Client: The site I am interested in features an aspartate in a loop just past a helix, on a DUF2294 family protein from Paenibacillaceae. The binder is a nanobody.

Target sequence: MPMTPGKFKQEVLKHYNDINKKIFNTGVKRQDLEWVGNKLLFISINARLPLLKILDEHDPEVITRVHKVLHDRVKEELKEMLESIFDLRVAAILKDYDVMTEYSGTIVILERDVQEYLKDTPEL

Starting nanobody: QVQLQESGGGLVQPGGSLRLSCAASGTILSGYRTGWYRQAPGKERELVASIGPRGRTDYAESVEGRFTISRDNVKNTLYLQMNSLKPEDTAMYYCRDYNSNSWGQGTQVTVSS

Computed backbone of the complex, before any changes:
């Protein structure tokens, strides 16, 4: 039995939260996953690391570089998870973070439509 | 809770064949990558074969051409057909569900004359 859209969302969000917990030492809040065509849309609230709040006041350029590294690591882990566990094919990942509201937005662009991956298609 | 139960191991002569089975509950094997690993005494656990939800397979170089991974979606069971067995294939074989990172208890395969 192929996976339902609801189960797919549930399991992908579980892994997304685990990736954020691994990289930022805390999970995400109010996570949501939607999709349109070949795009997965992750929206969540990610609390800033306390250390990064302190450093922002002292050396903003260091914080910018640290965020870049952490975001790149999230993209790498997210791609690996989607391709390894679910056999998706990832073409690109776009990610941004709004420091003031702590919203995180991530767009995963797939090589095919999400519905193509979720079809009720018999196994070979 | 995900549970994986391996079976089908045993003692076999070189050149023989065995078919391992892994019955799953608490997960849908066709929804995720699943696979077989093995661990010989004194060695690290290694990938033998895996199969993704769309049927893409990966095999270790040492077993390619001799082993075949497959899945029965109706029975929710993963299989490993092992042909042309060699003494070097002697190991405990484990089933893995990648989504939950769950493992079975293992089934012993022993290849000796």
């Amino acid at each position: 039995m192929p996976m339902t859209p609801g189960k797919f969302k549930q399991e992908v969000l579980k892994h997304y939260n685990d990736i954020n917990k691994k990289i930022f030492n805390t999970g995400v809040k109010r996570q949501d996953l939607e999709w349109v065509g070949n795009k997965l849309l992750f929206i969540s609230i990610n609390a800033r690391l306390p250390l990064l709040k302190i450093l922002d006041e002292h050396d903003p350029e260091v914080i910018t570089r640290v965020h870049k590294v952490l975001h790149d690591r999230v993209k790498e882990e997210l791609k690996e998870m989607l391709e390894s566990i679910f056999d998706l094919r990832v073409a690109a990942i776009l990610k941004d973070y709004d420091v003031m509201t702590e919203y995180s937005g991530t767009i995963v662009i797939l090589e095919r439509d999400v519905q193509e991956y979720l079809k009720d298609t018999p196994e070979l | 809770q995900v549970q994986l139960q391996e079976s089908g191991g045993g003692l076999v002569q070189p050149g023989g064949s065995l078919r391992l089975s892994c019955a799953a509950s608490g997960t849908i094997l066709s929804g995720y990558r699943t696979g077989w690993y093995r661990q010989a005494p004194g060695k690290e656990r290694e990938l033998v074969a895996s199969i993704g939800p769309r049927g893409r397979t990966d095999y270790a170089e040492s077993v390619e051409g001799r082993f075949t991974i497959s899945r029965d979606n109706v029975k929710n069971t993963l299989y490993l057909q092992m042909n042309s067995l060699k003494p070097e294939d002697t190991a405990m074989y484990y089933c893995r569900d990648y989504n939950s990172n769950s493992w079975g208890q293992g089934t012993q395969v022993t290849v000796s004359s």

Consultant: That aspartate is the target's D87, with each chain numbered sequentially rather than by an antibody scheme. It starts out in salt bridges with the binder's R33 and R56. However plausible they look, all the structures and binding effects here are computed, not measured.

Client: Each step makes a replacement in the parent sequence, meaning the best design so far. The binder's Y32, in CDR1, rests against the target's M3, E11, I85 and F86. Is the target predicted to be bound less tightly after Y32V?

Consultant: Yes, far less tightly, and no reliable binding arrangement emerges. Valine is probably too short to span the largely nonpolar patch that the aromatic ring covers.

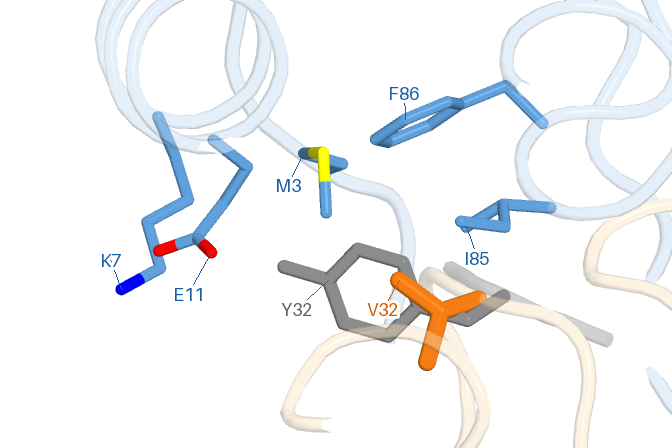
Y32V is shown with the old side chain in gray, the new one in orange, and target residues M3, K7, E11, I85 and F86 in blue. Here and below, any dashes link polar atoms that lie close in one sampled model; a bond that most other predictions lack is treated as absent in the text.

Client: The binder's S30, also in CDR1, hydrogen-bonds to the backbone of the target's M1. Suppose someone swaps in S30K. Is that an upgrade?

Consultant: No, a predicted downgrade. Lysine lies against the target's T121 instead, and the binder's R54 loses its backbone hydrogen bond to D87. The new contact apparently does not repay the lost bonds.

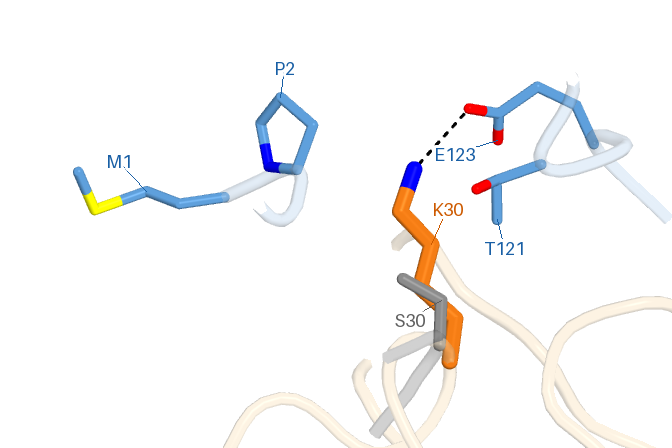
S30K is shown with target residues M1, P2, T121 and E123.

Client: In CDR3, the binder's N99 hydrogen-bonds to the target's E11 and H15 and leans on I85. Evaluate N99Y: better binder, worse binder, or equivalent?

Consultant: A much worse binder in the prediction, with no dependable placement. The bulky ring probably cannot reproduce the close hydrogen bonding of a compact amide.

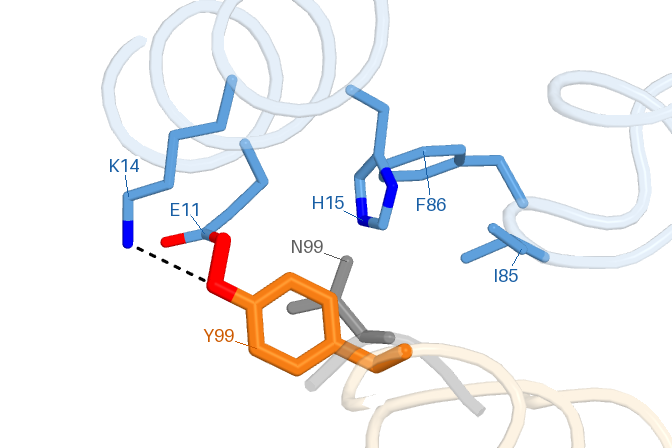
N99Y is shown with target residues E11, K14, H15, I85 and F86.

Client: Its CDR3 neighbor Y98 only grazes the target's S84 and I85. Is the Y98L version a better binder than the parent sequence?

Consultant: No, it is predicted to be poorer, and its position on the target is uncertain. Such light contacts do not explain the loss.

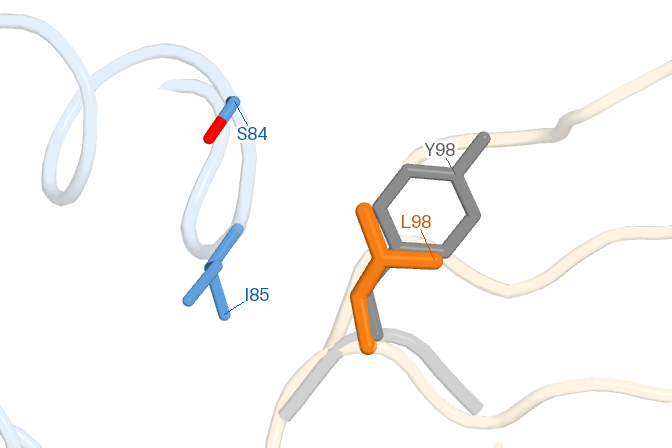
Y98L is shown with target residues S84 and I85.

Client: At that same lightly touching position, is it correct to say that Y98S outperforms the parent sequence?

Consultant: No, it is predicted to underperform by a wide margin, again without a settled fit. Since neither leucine nor serine substitutes, the ring may support the binder's own loop shape.

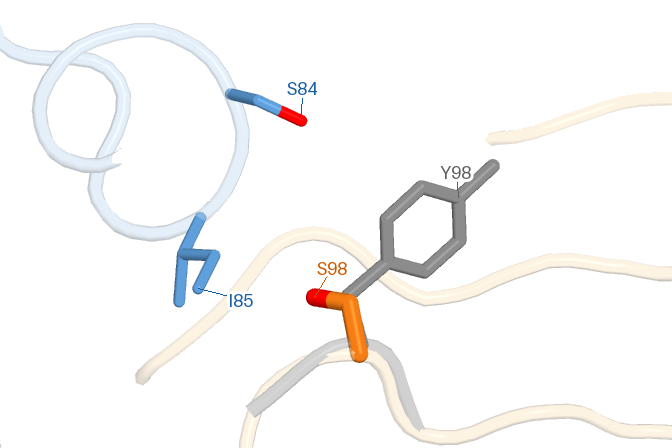
Y98S is laid onto the earlier design's pose, beside target residues S84 and I85.

Client: The binder's G31, in CDR1, brushes the target's M3, I85 and F86. What is the expected outcome of G31D?

Consultant: Probably much diminished binding, with no trustworthy complex. A charged carboxylate may be costly to place beside these nonpolar side chains.

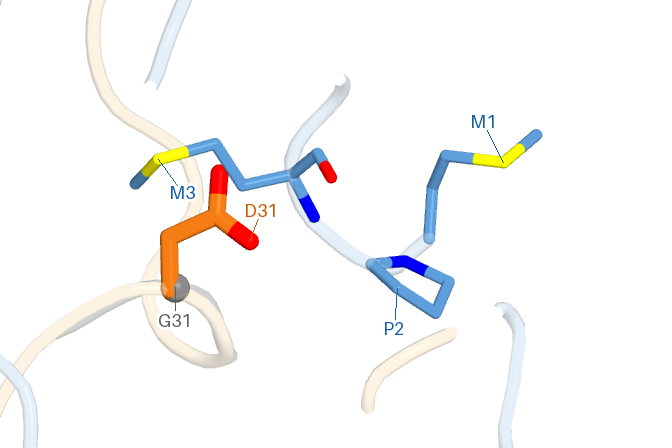
G31D is laid onto the earlier design's pose, beside target residues M1, P2 and M3.

Client: Back to the binder's N99 and its bonds to the target's E11 and H15. Will the target be bound less tightly after N99T?

Consultant: Yes, far less tightly, according to the prediction, and no clear docking is found. Threonine is polar, but its branched, shorter side chain probably cannot reach the same partners.

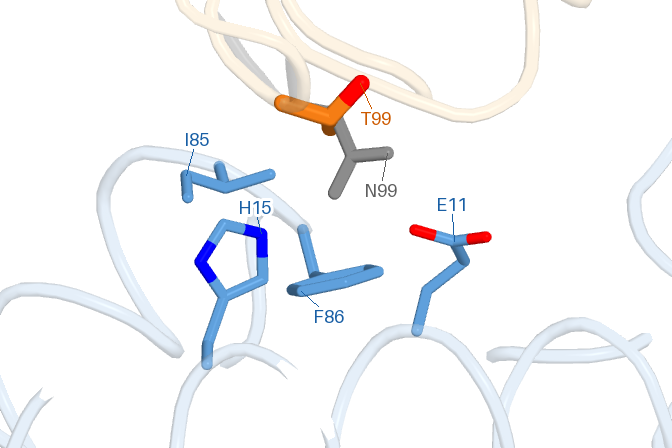
N99T is laid onto the earlier design's pose, beside target residues E11, H15, I85 and F86.

Client: Suppose N99S puts a serine opposite those same partners. Is that an upgrade?

Consultant: No, a large computed downgrade, with the placement unresolved. Removing the branch does not help, which suggests that a hydroxyl cannot stand in for the amide's separate donor and acceptor groups.

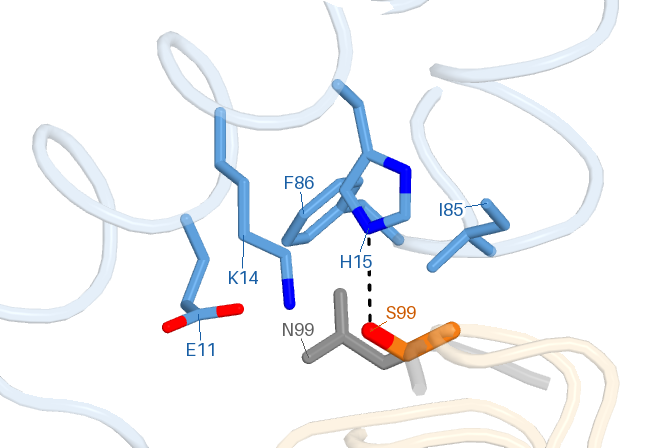
N99S is shown with target residues E11, K14, H15, I85 and F86.

Client: Besides its salt bridge to D87, the binder's R33 in CDR1 lies along the target's S84 and I85 and hydrogen-bonds to their backbones. Is R33G better, worse, or equivalent?

Consultant: Far worse in the prediction, with no convincing bound structure. Glycine removes the side-chain contacts and may also loosen the backbone that pairs with I85.

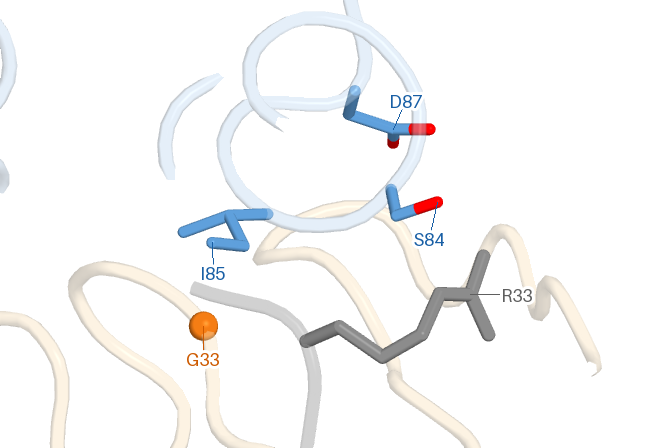
R33G is shown with target residues S84, I85 and D87.

Client: The binder's G52, in CDR2, makes only glancing contact with D87. Is the G52Y version a better binder than the parent sequence?

Consultant: Yes, it is predicted to be better, and it becomes the parent sequence. Tyrosine settles against the target's S84 and D87. The binder's R33 now hydrogen-bonds to the side chain of S84 instead of its backbone and gives up its D87 salt bridge, while R54 gains a salt bridge to D87 and a hydrogen bond to its backbone. The ring probably fills unused space, and the rearranged arginines may contribute.

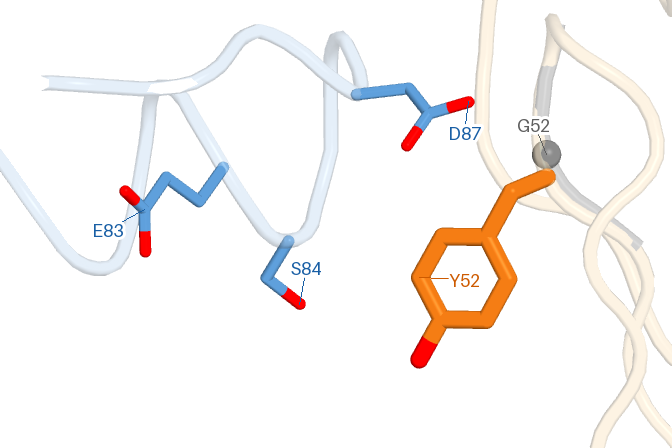
G52Y is shown with target residues E83, S84 and D87.

Client: Next along CDR2, P53 sits against the target's F86 and D87. Is it correct that P53V outperforms this new parent sequence?

Consultant: No, it underperforms badly in the prediction and cannot be placed reliably. Proline's rigidity may help hold the loop in this particular sequence, though the contacts do not establish that.

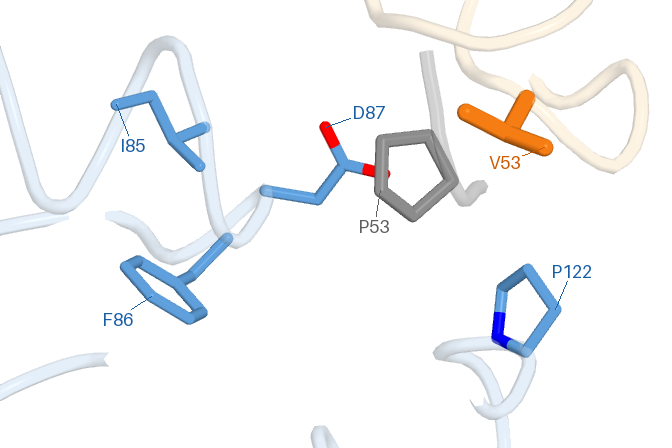
P53V is shown with target residues I85, F86, D87 and P122.

Client: The binder's G31 now skims the target's M3, I85, F86 and T121. What is the expected outcome of G31L?

Consultant: Probably improved binding, so G31L joins G52Y in the parent sequence. Leucine nestles against the target's M3 and T121. A hydrophobic side chain likely suits the methionine in a way that aspartate does not.

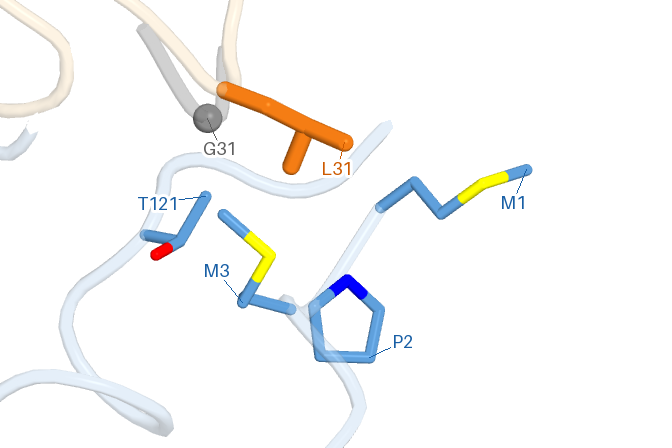
G31L is shown with target residues M1, P2, M3 and T121.

Client: The binder's R54, in CDR2, holds D87 through a salt bridge and hydrogen bonds, and also touches the target's Y117 and D120. Will the target be bound less tightly after R54K?

Consultant: Yes, modelled binding is far weaker, with no well-defined arrangement. Lysine keeps the charge, so the loss points to arginine's reach and its flat guanidinium group, which donates hydrogen bonds in several directions.

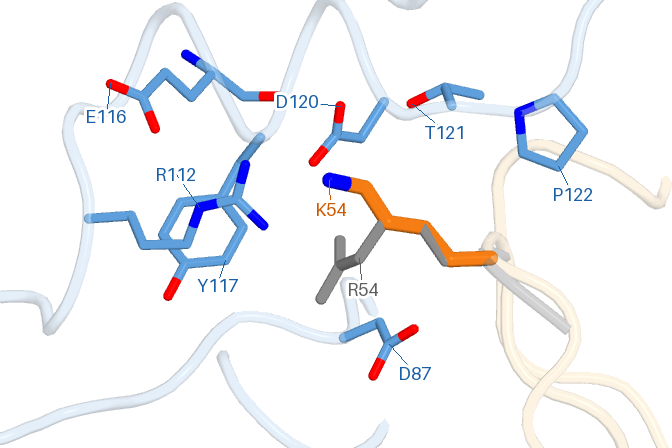
R54K is laid onto the earlier design's pose, beside target residues including D87, R112, Y117 and D120.

Client: Suppose R54N goes into that same spot against D87. Is that an upgrade?

Consultant: No, a steep predicted downgrade, and the fit is again uncertain. Asparagine can hydrogen-bond, but it is neutral and probably too short to extend from D87 toward Y117.

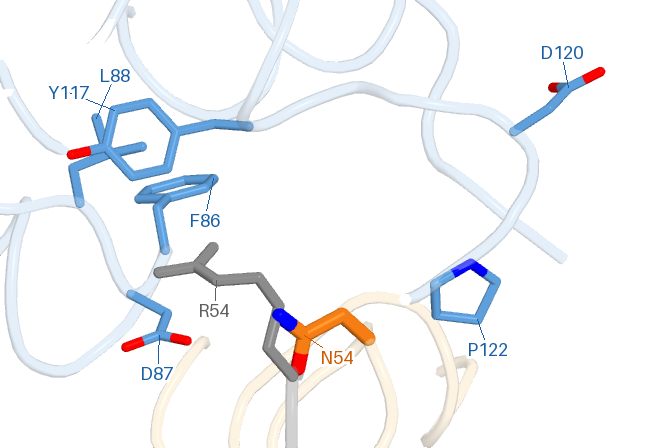
R54N is shown with target residues including F86, D87, Y117 and D120.

Client: The binder's N99 still bonds to the target's E11 and H15 and touches I85. How does N99L rate: better, worse, or equivalent?

Consultant: Much worse, as computed, with no credible docking. Leucine is close to asparagine in shape but has no polar side-chain atoms. Together with the tyrosine, threonine and serine results, this suggests that the amide itself matters.

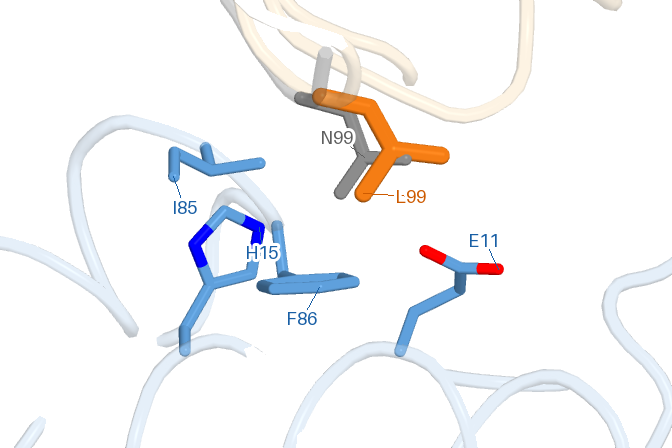
N99L is laid onto the earlier design's pose, beside target residues E11, H15, I85 and F86.

Client: With L31 in the binder, its P53 rests only on D87. Is the P53V version a better binder than this parent sequence?

Consultant: Yes, here it is the better predicted binder, and it is carried forward. Valine contacts the target's F86 as well as D87. The binder's R54 gains a salt bridge to the target's D120, though it also nears the target's like-charged R112. Only G31L separates this from the earlier P53V step, so the effect depends on that background. Perhaps leucine anchors CDR1 enough for CDR2 to do without proline.

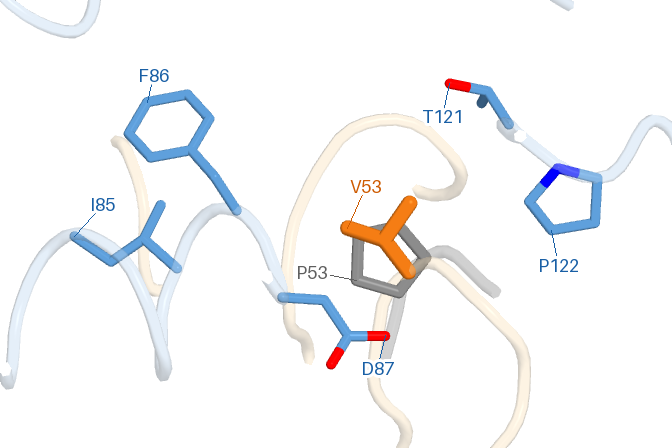
P53V is shown with target residues I85, F86, D87, T121 and P122.

Client: The binder's L31 now lies against just the target's M3. Is it correct that L31K outperforms the parent sequence?

Consultant: No, it is predicted to fall far short, with no secure placement, so leucine stays. Both charged replacements at this position fare poorly, which fits a preference for nonpolar contact with M3.

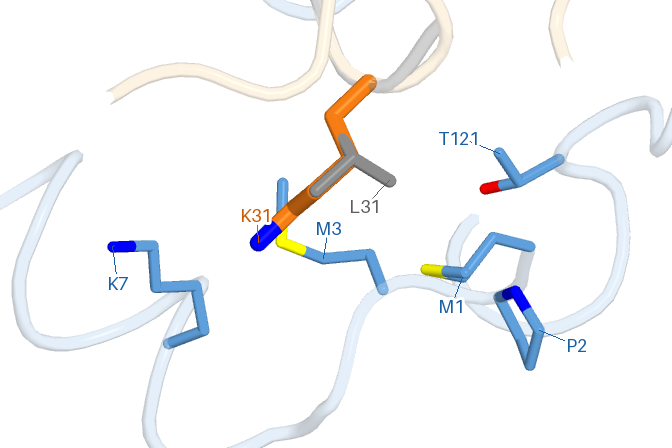
L31K is laid onto the earlier design's pose, beside target residues M1, P2, M3, K7 and T121.

Client: Which design is best overall?

Consultant: The one carrying G31L, G52Y and P53V. It is predicted to bind far better than the starting nanobody, and its interface is modelled with confidence.

Final sequence: QVQLQESGGGLVQPGGSLRLSCAASGTILSLYRTGWYRQAPGKERELVASIYVRGRTDYAESVEGRFTISRDNVKNTLYLQMNSLKPEDTAMYYCRDYNSNSWGQGTQVTVSS

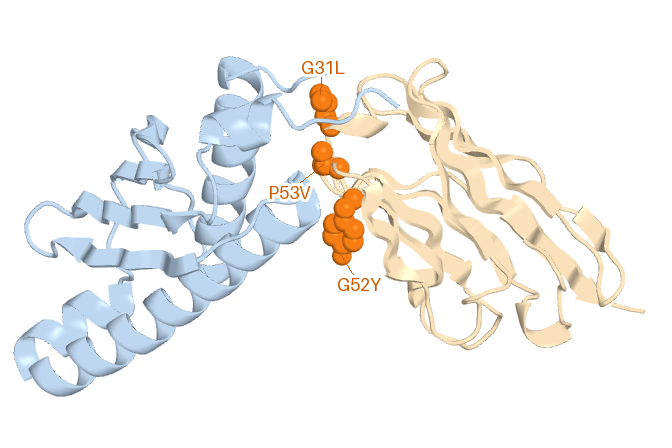
The whole final complex is shown with the target in pale blue, the binder in pale orange, and side chains that differ from the start as orange spheres.

Client: So what does this target want from a binder?

Consultant: The predictions favor surrounding the target's S84 to D87 stretch. On the binder, that means R33 along S84 and I85, tyrosine at 52 against S84 and D87, and arginine at 54 linking D87, Y117 and D120. The binder's R56 also pairs with D87, although no step tests it.

They also favor the binder's aromatic Y32 over the target's M3, I85 and F86, hydrophobic leucine at 31 against M3, and the N99 amide facing E11 and H15. The binder's S30 and Y98 do better than the alternatives tried, and valine at 53 helps only in the sequence that already has L31.

They disfavor charge at binder position 31, shrinking Y32, R33 or Y98, and exchanging R54 or N99 even for chemically similar residues.